The target is the Gins3 protein from Symbiodinium.

Target sequence: MPARTRDYWDIDEILAEEYEVMMTSFYNIIGGGVLYPNSGGSRPRDLKAGFKVCVPLGLARKLALRDVVDIELPAHFGEEMQESLRVDPLVCRLGEKSPYYFEAGMKIASLLKQPALEEILMEAFRRRWVEIVTLTPSHGETLSFNPVKDPVHSFFPHTLTAVEEDFSKGSKEAETCFRKYLHKFTHSNIEVASHLVDLPESKRARV

Starting nanobody, numbered sequentially along the chain: EVQLVESGGGVVQPGGSLRLSCVASRITYGRFSGAWYRQTPGNQRDWLATIKYRGRAFYADSVKGRFTVSRDNAKNTVYLQMNSLRPEDTALYYCRDEFNGYWGQGTLVTVSS

In silico complex, binder last:
């Protein structure tokens, strides 16, 4: 798949990285005090080592790849959520958790090296995809209303992520989205860089 | 749900050593990422050290050079070797699974003559 065939996918990737995660810094981060919660008092200029803050995934990911911070698995992808996705992903309100739930989830699972979570996300996406195809009118017609009395069929459309909603509008976008999650993002082995932020003496080469 | 059990706390003389252990059980998903914290009465828990699953370790400045964290992945156990102990090291010591966010119950370390 071409690296830049649709600007829309670049925007979705950027927006998925706004998903907030909890991180703990291993080092004092000069100027990082802006990351503390703004609770009405003065806050330190620097982020102190060992303190936990919520930040966008895009920032946390860059710091974690350099071994500056540790990232906690978010509850939206934790044990209870994984079990819910495994049992019945159609009733999970994924759009409410994130408009880019699967995109953010795949980035988090890759960063934290959780292949089991990747598999759960891919299977959940596949099952929801089948249901979307079942409910979506063929060949670009307006949504064909065939009222099924099954509560899942009436509830499921309200659970959709932004990417799933775009799929419901056209089969070509649906194929692109499906490929994106099934093929995974192309990458080499993950490089582990050990850089000592605020320490002048050492930079760590990739492992 | 992950359960963490600390052990190895006790009373030791200044300059002495102790080794704390943290055994993780019921790990259903992911890998255990062990961290050590300590707490004195009336204060927040202070981060001491973290050891990643593959063995890379990080330390707070206050304990660097005196404390060593290690792990045994076959036993799902993280250790904190504490050397050159000082009276100000007296605290409740906690293990945390930084990946899943769960805390242990704590083990008391007292450094006094």
């Amino acid at each position: 798949m071409p690296a830049r065939t649709r600007d829309y996918w670049d925007i979705d990737e950027i927006l998925a990285e706004e998903y907030e995660v909890m991180m703990t810094s291993f080092y004092n981060i000069i100027g990082g005090g802006v990351l503390y919660p703004n609770s009405g008092g003065s806050r330190p200029r620097d982020l102190k080592a060992g303190f936990k803050v919520c930040v966008p995934l895009g920032l946390a990911r860059k710091l974690a790849l350099r071994d500056v911070v540790d990232i906690e698995l978010p509850a939206h992808f934790g044990e209870e959520m994984q079990e819910s996705l495994r049992v019945d992903p159609l009733v999970c309100r994924l759009g409410e958790k994130s408009p880019y739930y699967f995109e953010a989830g795949m980035k988090i699972a890759s960063l934290l090296k959780q292949p089991a979570l990747e598999e759960i996300l891919m299977e959940a996406f596949r099952r929801r995809w089948v249901e979307i195809v079942t409910l979506t009118p063929s060949h670009g017609e307006t949504l064909s209303f065939n009222p099924v009395k099954d509560p899942v069929h009436s509830f499921f459309p309200h659970t959709l992520t932004a990417v799933e909603e775009d799929f419901s509008k056209g089969s070509k976008e649906a194929e692109t989205c499906f490929r994106k999650y099934l093929h995974k993002f192309t990458h080499s082995n993950i490089e582990v860089a050990s850089h000592l932020v605020d320490l002048p003496e050492s930079k760590r080469a990739r492992v | 749900e992950v359960q963490l059990v600390e052990s190895g706390g006790g009373v030791v003389q200044p300059g002495g050593s102790l080794r704390l252990s943290c055994v993780a059980s019921r790990i259903t998903y992911g890998r255990f990422s062990g961290a050590w914290y300590r707490q004195t009465p009336g204060n927040q828990r202070d981060w001491l050290a973290t050891i990643k699953y593959r063995g890379r370790a990080f330390y707070a400045d206050s304990v660097k050079g005196r404390f060593t964290v290690s792990r045994d992945n076959a036993k799902n156990t993280v250790y904190l070797q504490m050397n050159s102990l000082r009276p100000e090291d007296t605290a409740l010591y906690y293990c945390r699974d930084e990946f899943n966010g769960y805390w242990g119950q704590g083990t008391l370390v007292t450094v006094s003559s």

All structures and effects on binding described here are computed predictions, not laboratory measurements.

## Variant 1: Y29Q

In simulations of the complex, the Y29Q variant is predicted to bind far less favorably than the starting design, which remains the lead. In the binder's CDR1, Y29 rests against E79 and Q82 on a target helix. With glutamine there, the binder cannot be placed reliably on the target. The flexible amide may be a poor substitute for the ring in this starting arrangement.

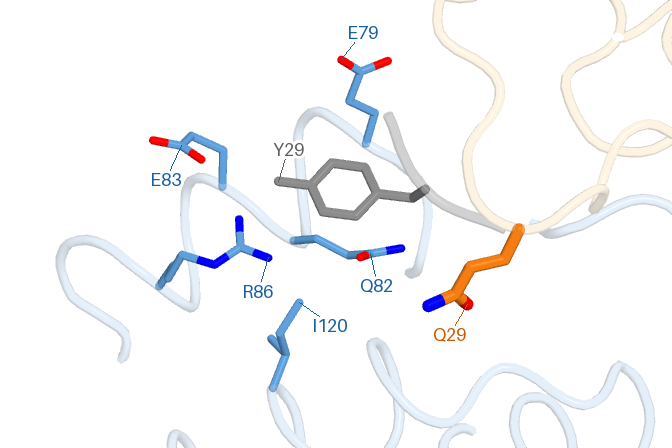
Y29Q laid onto the earlier pose near target E79 and Q82, with the old side chain gray, the new one orange and target residues blue. Throughout, dashed lines are the polar contacts of just the one model drawn; only those that persist from model to model count as bonds in the text.

## Variant 2: F58P

With F58P, the binder is predicted to hold the target much less tightly than the current lead. F58, in CDR2, lies against target loop residues F26, Y27 and D67. Proline removes the aromatic ring and constrains the backbone, either of which could explain why the variant has no dependable pose.

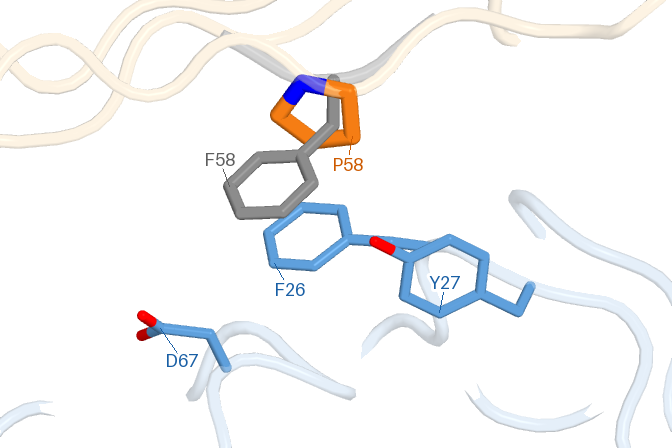
F58P laid onto the earlier pose beside target F26, Y27 and D67.

## Variant 3: F58L

Once F58L is in the sequence, predicted affinity is far lower. Leucine keeps the position hydrophobic, yet the binder's placement becomes uncertain. The target's F26 and Y27 seem to need more than a nonpolar neighbor, perhaps a flat ring to lie against.

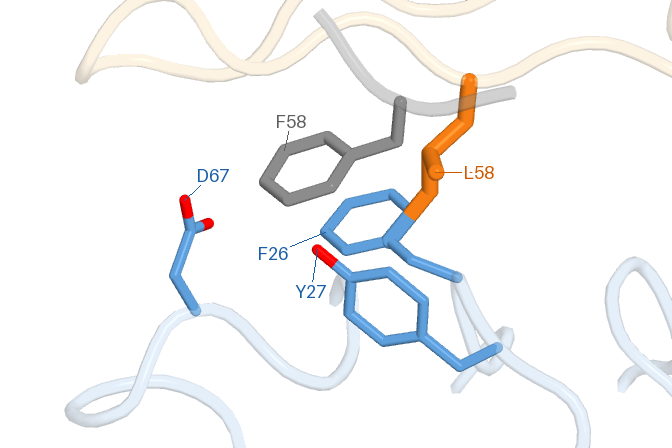
F58L with target F26, Y27 and D67.

## Variant 4: F58W

In the modelled complex, F58W binds much less favorably than the current lead. Tryptophan retains aromatic character, but no reliable pose emerges. Its larger ring system may not fit where phenylalanine meets target F26, Y27 and D67, suggesting that shape matters as well as chemistry.

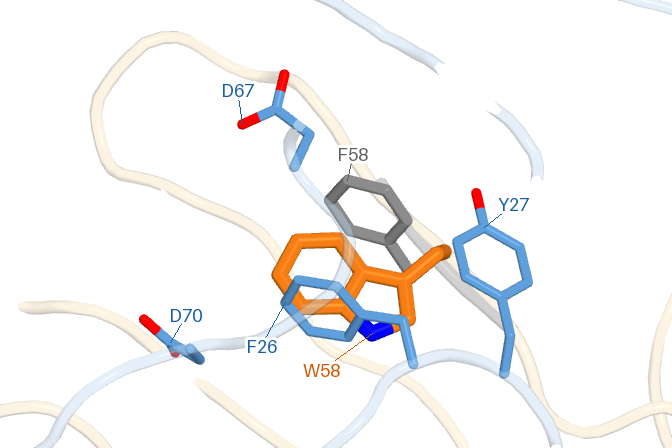
F58W laid onto the earlier pose among target F26, Y27, D67 and D70.

## Variant 5: T50I

With T50I, the binder is expected to bind far less tightly. T50, in CDR2, touches the target's F26, so a more hydrophobic residue might seem suitable. However, the isoleucine variant cannot be docked with confidence. The added bulk may crowd F26, or the threonine hydroxyl may help support the binder's own structure.

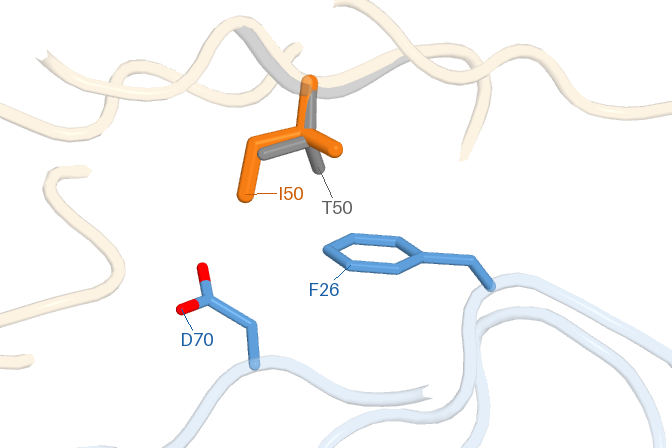
T50I laid onto the earlier pose near target F26 and D70.

## Variant 6: F58D

Once F58D is introduced, computed affinity drops sharply, and the pose is unresolved. Aspartate gives up the ring's contact with target F26 and Y27 and would bring a negative charge near target D67. Repulsion may contribute, but the common thread at position 58 is the loss of phenylalanine's particular shape.

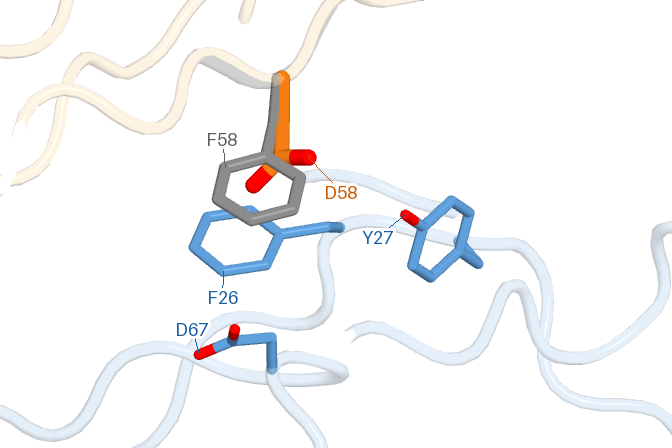
F58D laid onto the earlier pose beside target F26, Y27 and D67.

## Variant 7: R31T

In simulations, the R31T variant is predicted to bind more favorably than the starting design and becomes the current lead. Position 31 is in CDR1, and both arginine and threonine only graze the target's Q114. These contacts do not explain the gain, though a shorter, uncharged side chain might let the loop settle differently.

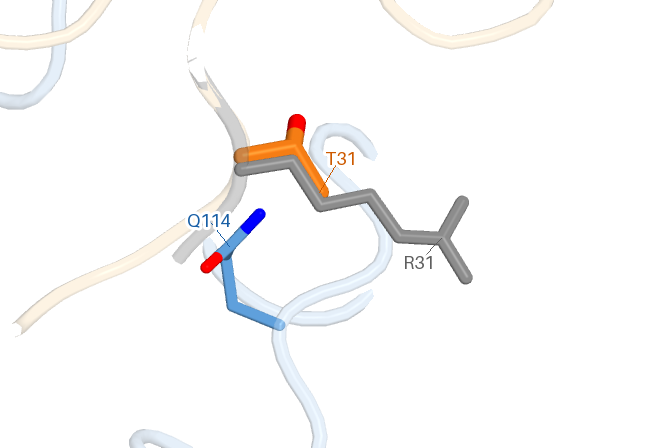
R31T with target Q114.

## Variant 8: R56Y

With R56Y added to the current lead, the binder is predicted to bind much less tightly. R56, in CDR2, lies against the target's D67 and forms a salt bridge with it. Tyrosine offers bulk and a hydroxyl but no positive charge, which probably explains the lack of a trustworthy pose.

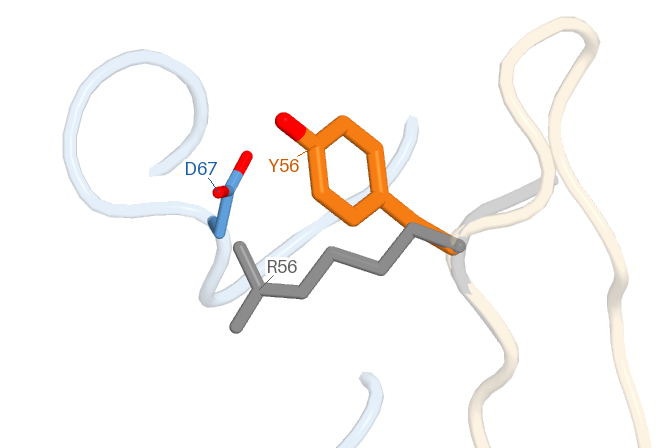
R56Y laid onto the earlier pose near target D67.

## Variant 9: R56I

Once R56I is in the sequence, predicted affinity is lower. The binder shifts on the target, and isoleucine makes no lasting contact where arginine paired with target D67. The penalty is smaller than with tyrosine, but it again suggests that this carboxylate needs a charged partner.

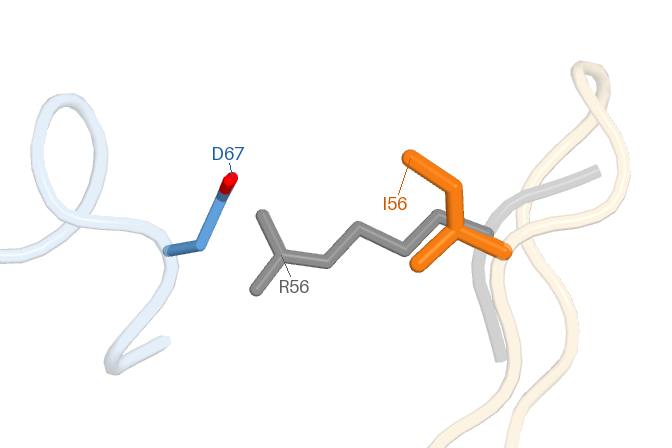
R56I with target D67.

## Variant 10: F58L with T31 present

In simulations, F58L is computed to bind far less favorably than the current lead, which now carries R31T. In this lead, F58 rests mainly on the target's F26, and leucine again leaves the binder without a reliable placement. The preference for phenylalanine thus holds in both backgrounds.

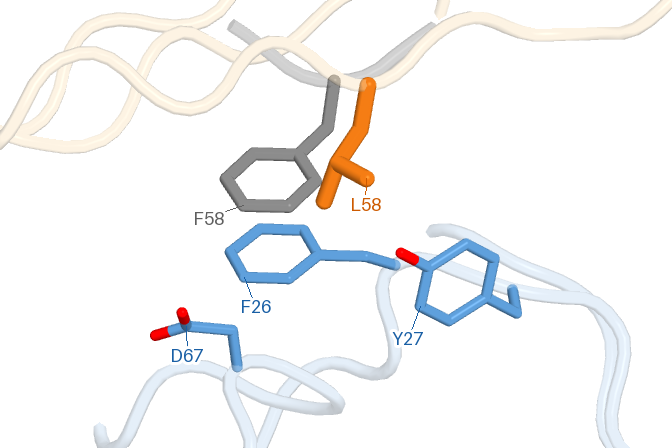
F58L in the R31T background, with target F26, Y27 and D67.

## Variant 11: R56T

With R56T, the binder is expected to hold the target far less tightly, and its pose is uncertain. Threonine is polar but short and neutral, so it cannot reproduce the salt bridge to target D67. Aromatic, aliphatic and small polar replacements all lose ground here, pointing to arginine's charge and reach.

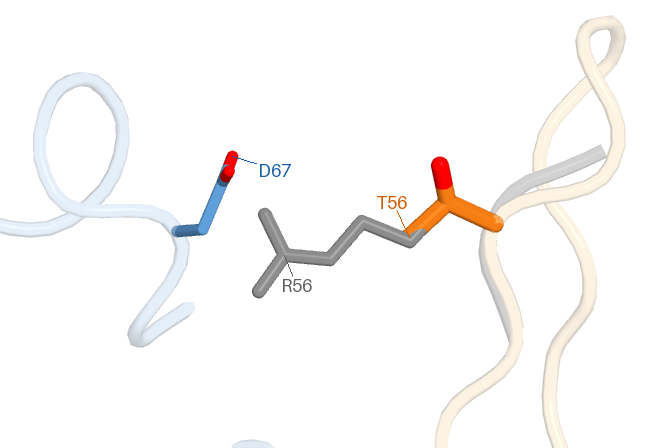
R56T laid onto the earlier pose near target D67.

## Variant 12: S33L

Once S33L is present, computed affinity is much lower. In the current lead, S33 of CDR1 forms a hydrogen bond with D70 on a target strand. Leucine cannot make that bond and would put nonpolar bulk beside a carboxylate, a plausible reason why no convincing complex forms.

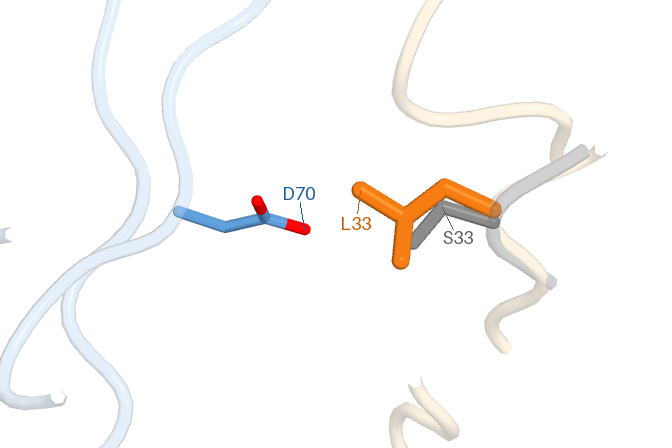
S33L laid onto the earlier pose near target D70.

## Variant 13: R96L

In simulations, R96L is predicted to bind far less favorably than the current lead. R96, in CDR3, forms a salt bridge with target E72 while lying against the like-charged target K52. Leucine would remove both the attraction and the possible repulsion, and the binder no longer docks reliably. The salt bridge seems to be worth more than the nearby positive charge costs.

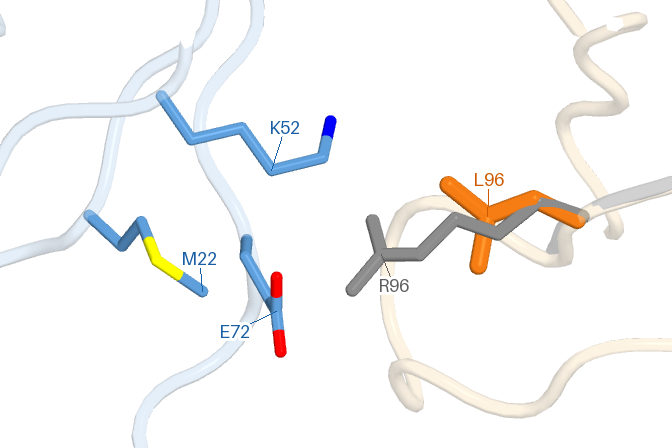
R96L laid onto the earlier pose among target M22, K52 and E72.

## Variant 14: G30L

With G30L, the binder is predicted to bind much less tightly. G30, in CDR1, makes a backbone hydrogen bond with target Q114, whereas the leucine variant has no well-defined pose. Leucine can make backbone bonds too, so the likely problem is its bulk or the loss of a loop conformation that glycine permits.

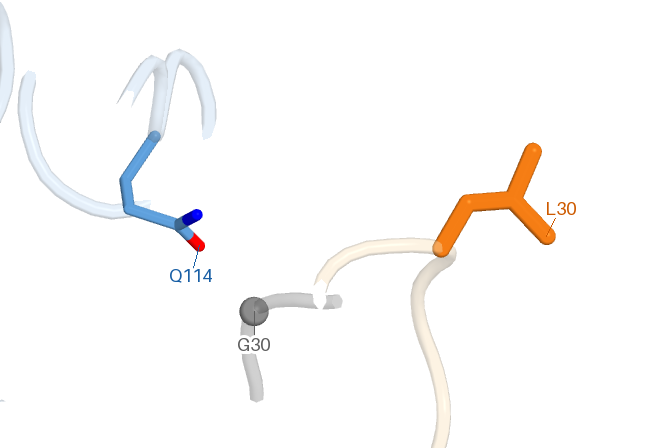
G30L laid onto the earlier pose near target Q114.

## Variant 15: Y29T

Once Y29T joins R31T, predicted affinity is higher, and this variant becomes the current lead. Before this mutation, Y29 only brushes target Q114, having left its starting place against E79 and Q82. Threonine touches Q114 just as lightly, but the binder's R26 gains a salt bridge with target E79, so the benefit may be indirect. The contrast with Y29Q could reflect either the side chain or the changed background.

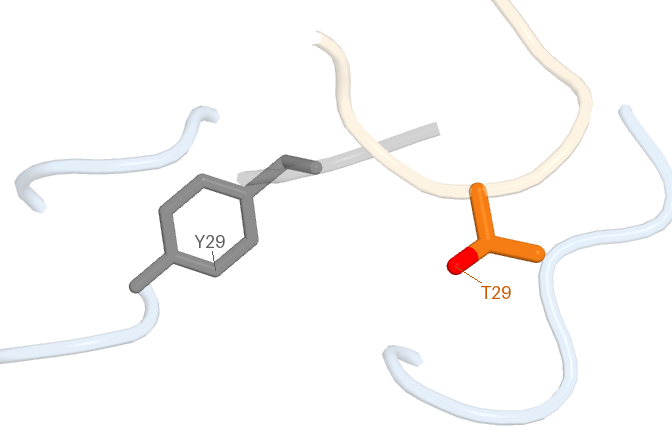
Y29T with the old binder laid onto the new pose and no target residue close enough to be drawn.

## Variant 16: F99L

In the modelled complex, F99L is predicted to bind more favorably than the current lead and takes its place, retaining Y29T and R31T. F99, in CDR3, makes a backbone-to-backbone hydrogen bond with target L73, and its ring lies against target L73, L112 and Q114. Leucine keeps the hydrogen bond and the contacts with the leucines, but gives up Q114. A smaller aliphatic side chain may fit this hydrophobic patch more comfortably.

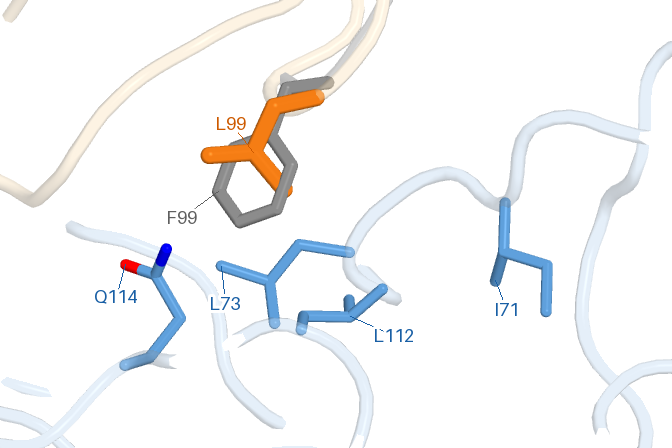
F99L with target I71, L73, L112 and Q114.

## Variant 17: N100D

With N100D, the binder is expected to bind far less tightly than the current lead. N100, in CDR3, lightly touches target E72 and L73. The aspartate variant adopts a different pose, in which this residue has no persistent target contact. Because the two side chains are similar in size, repulsion from E72 is a likely cause.

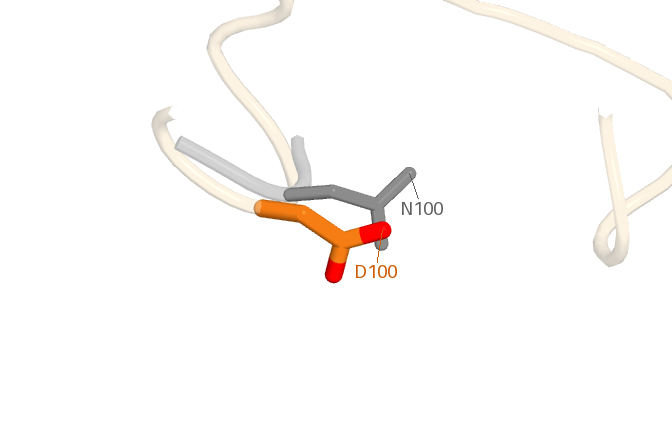
N100D with the old binder laid onto the new pose and no target residue close enough to be drawn.

## Variant 18: T29M

Once T29M is in the sequence, predicted affinity is about the same, and the current lead keeps threonine. T29 only skims target Q82 and Q114, and methionine makes no consistent contact. In this background, the side chain at position 29 seems to contribute little directly.

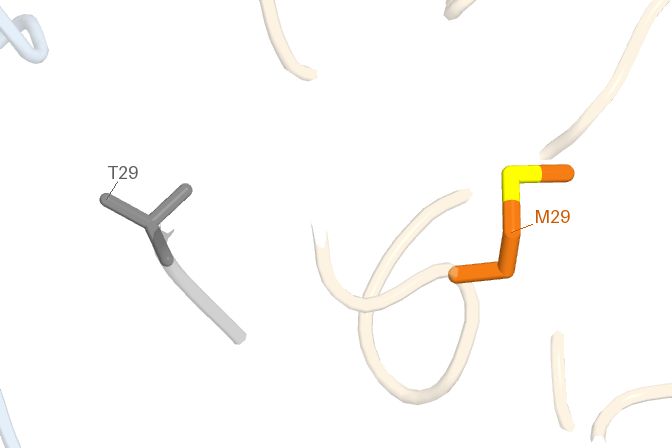
T29M with the old binder laid onto the new pose and no target residue close enough to be drawn.

## The final design and the target's preferences

The best design overall carries Y29T, R31T and F99L. It is predicted to bind far more favorably than the starting nanobody, with moderate confidence in the modelled interface.

Final sequence: EVQLVESGGGVVQPGGSLRLSCVASRITTGTFSGAWYRQTPGNQRDWLATIKYRGRAFYADSVKGRFTVSRDNAKNTVYLQMNSLRPEDTALYYCRDELNGYWGQGTLVTVSS

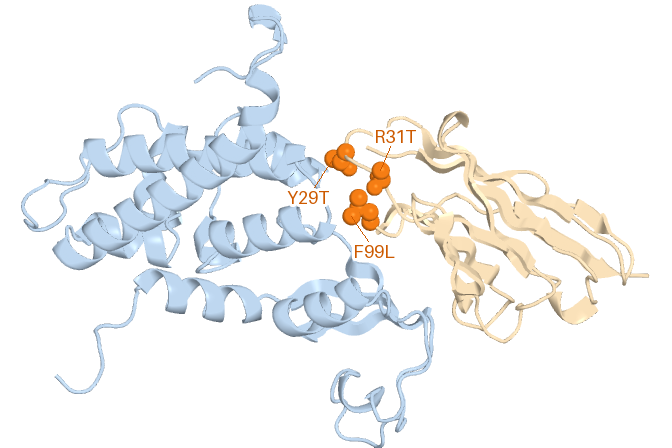
The final complex, with the target pale blue, the binder pale orange and the side chains at positions 29, 31 and 99 as orange spheres.

The predictions favor a closely fitted surface around the target's F26, supplied by binder W47, T50 and F58. Phenylalanine is preferred at 58 and threonine over isoleucine at 50. At the target's L73 and L112, leucine is favored over phenylalanine at binder position 99, with its backbone bonded to L73.

The target's charged residues call for complementary partners. The models favor arginine at 56 for target D67, arginine at 96 for target E72, and a small hydrogen-bonding serine at 33 for target D70. In the final model, the binder's K52 also pairs with D67, the target's own K52 is held by binder E98 and Y37, and the backbone of binder E1 bonds to target E79, although no variant tests these residues.

CDR1 positions 29 and 31 make little direct contact, and threonine is favored at both, with methionine comparable at 29. The predictions argue against reshaping F58, neutralizing R56 or R96, adding hydrophobic bulk at 30, 33 or 50, and placing a negative charge at 100 beside target E72.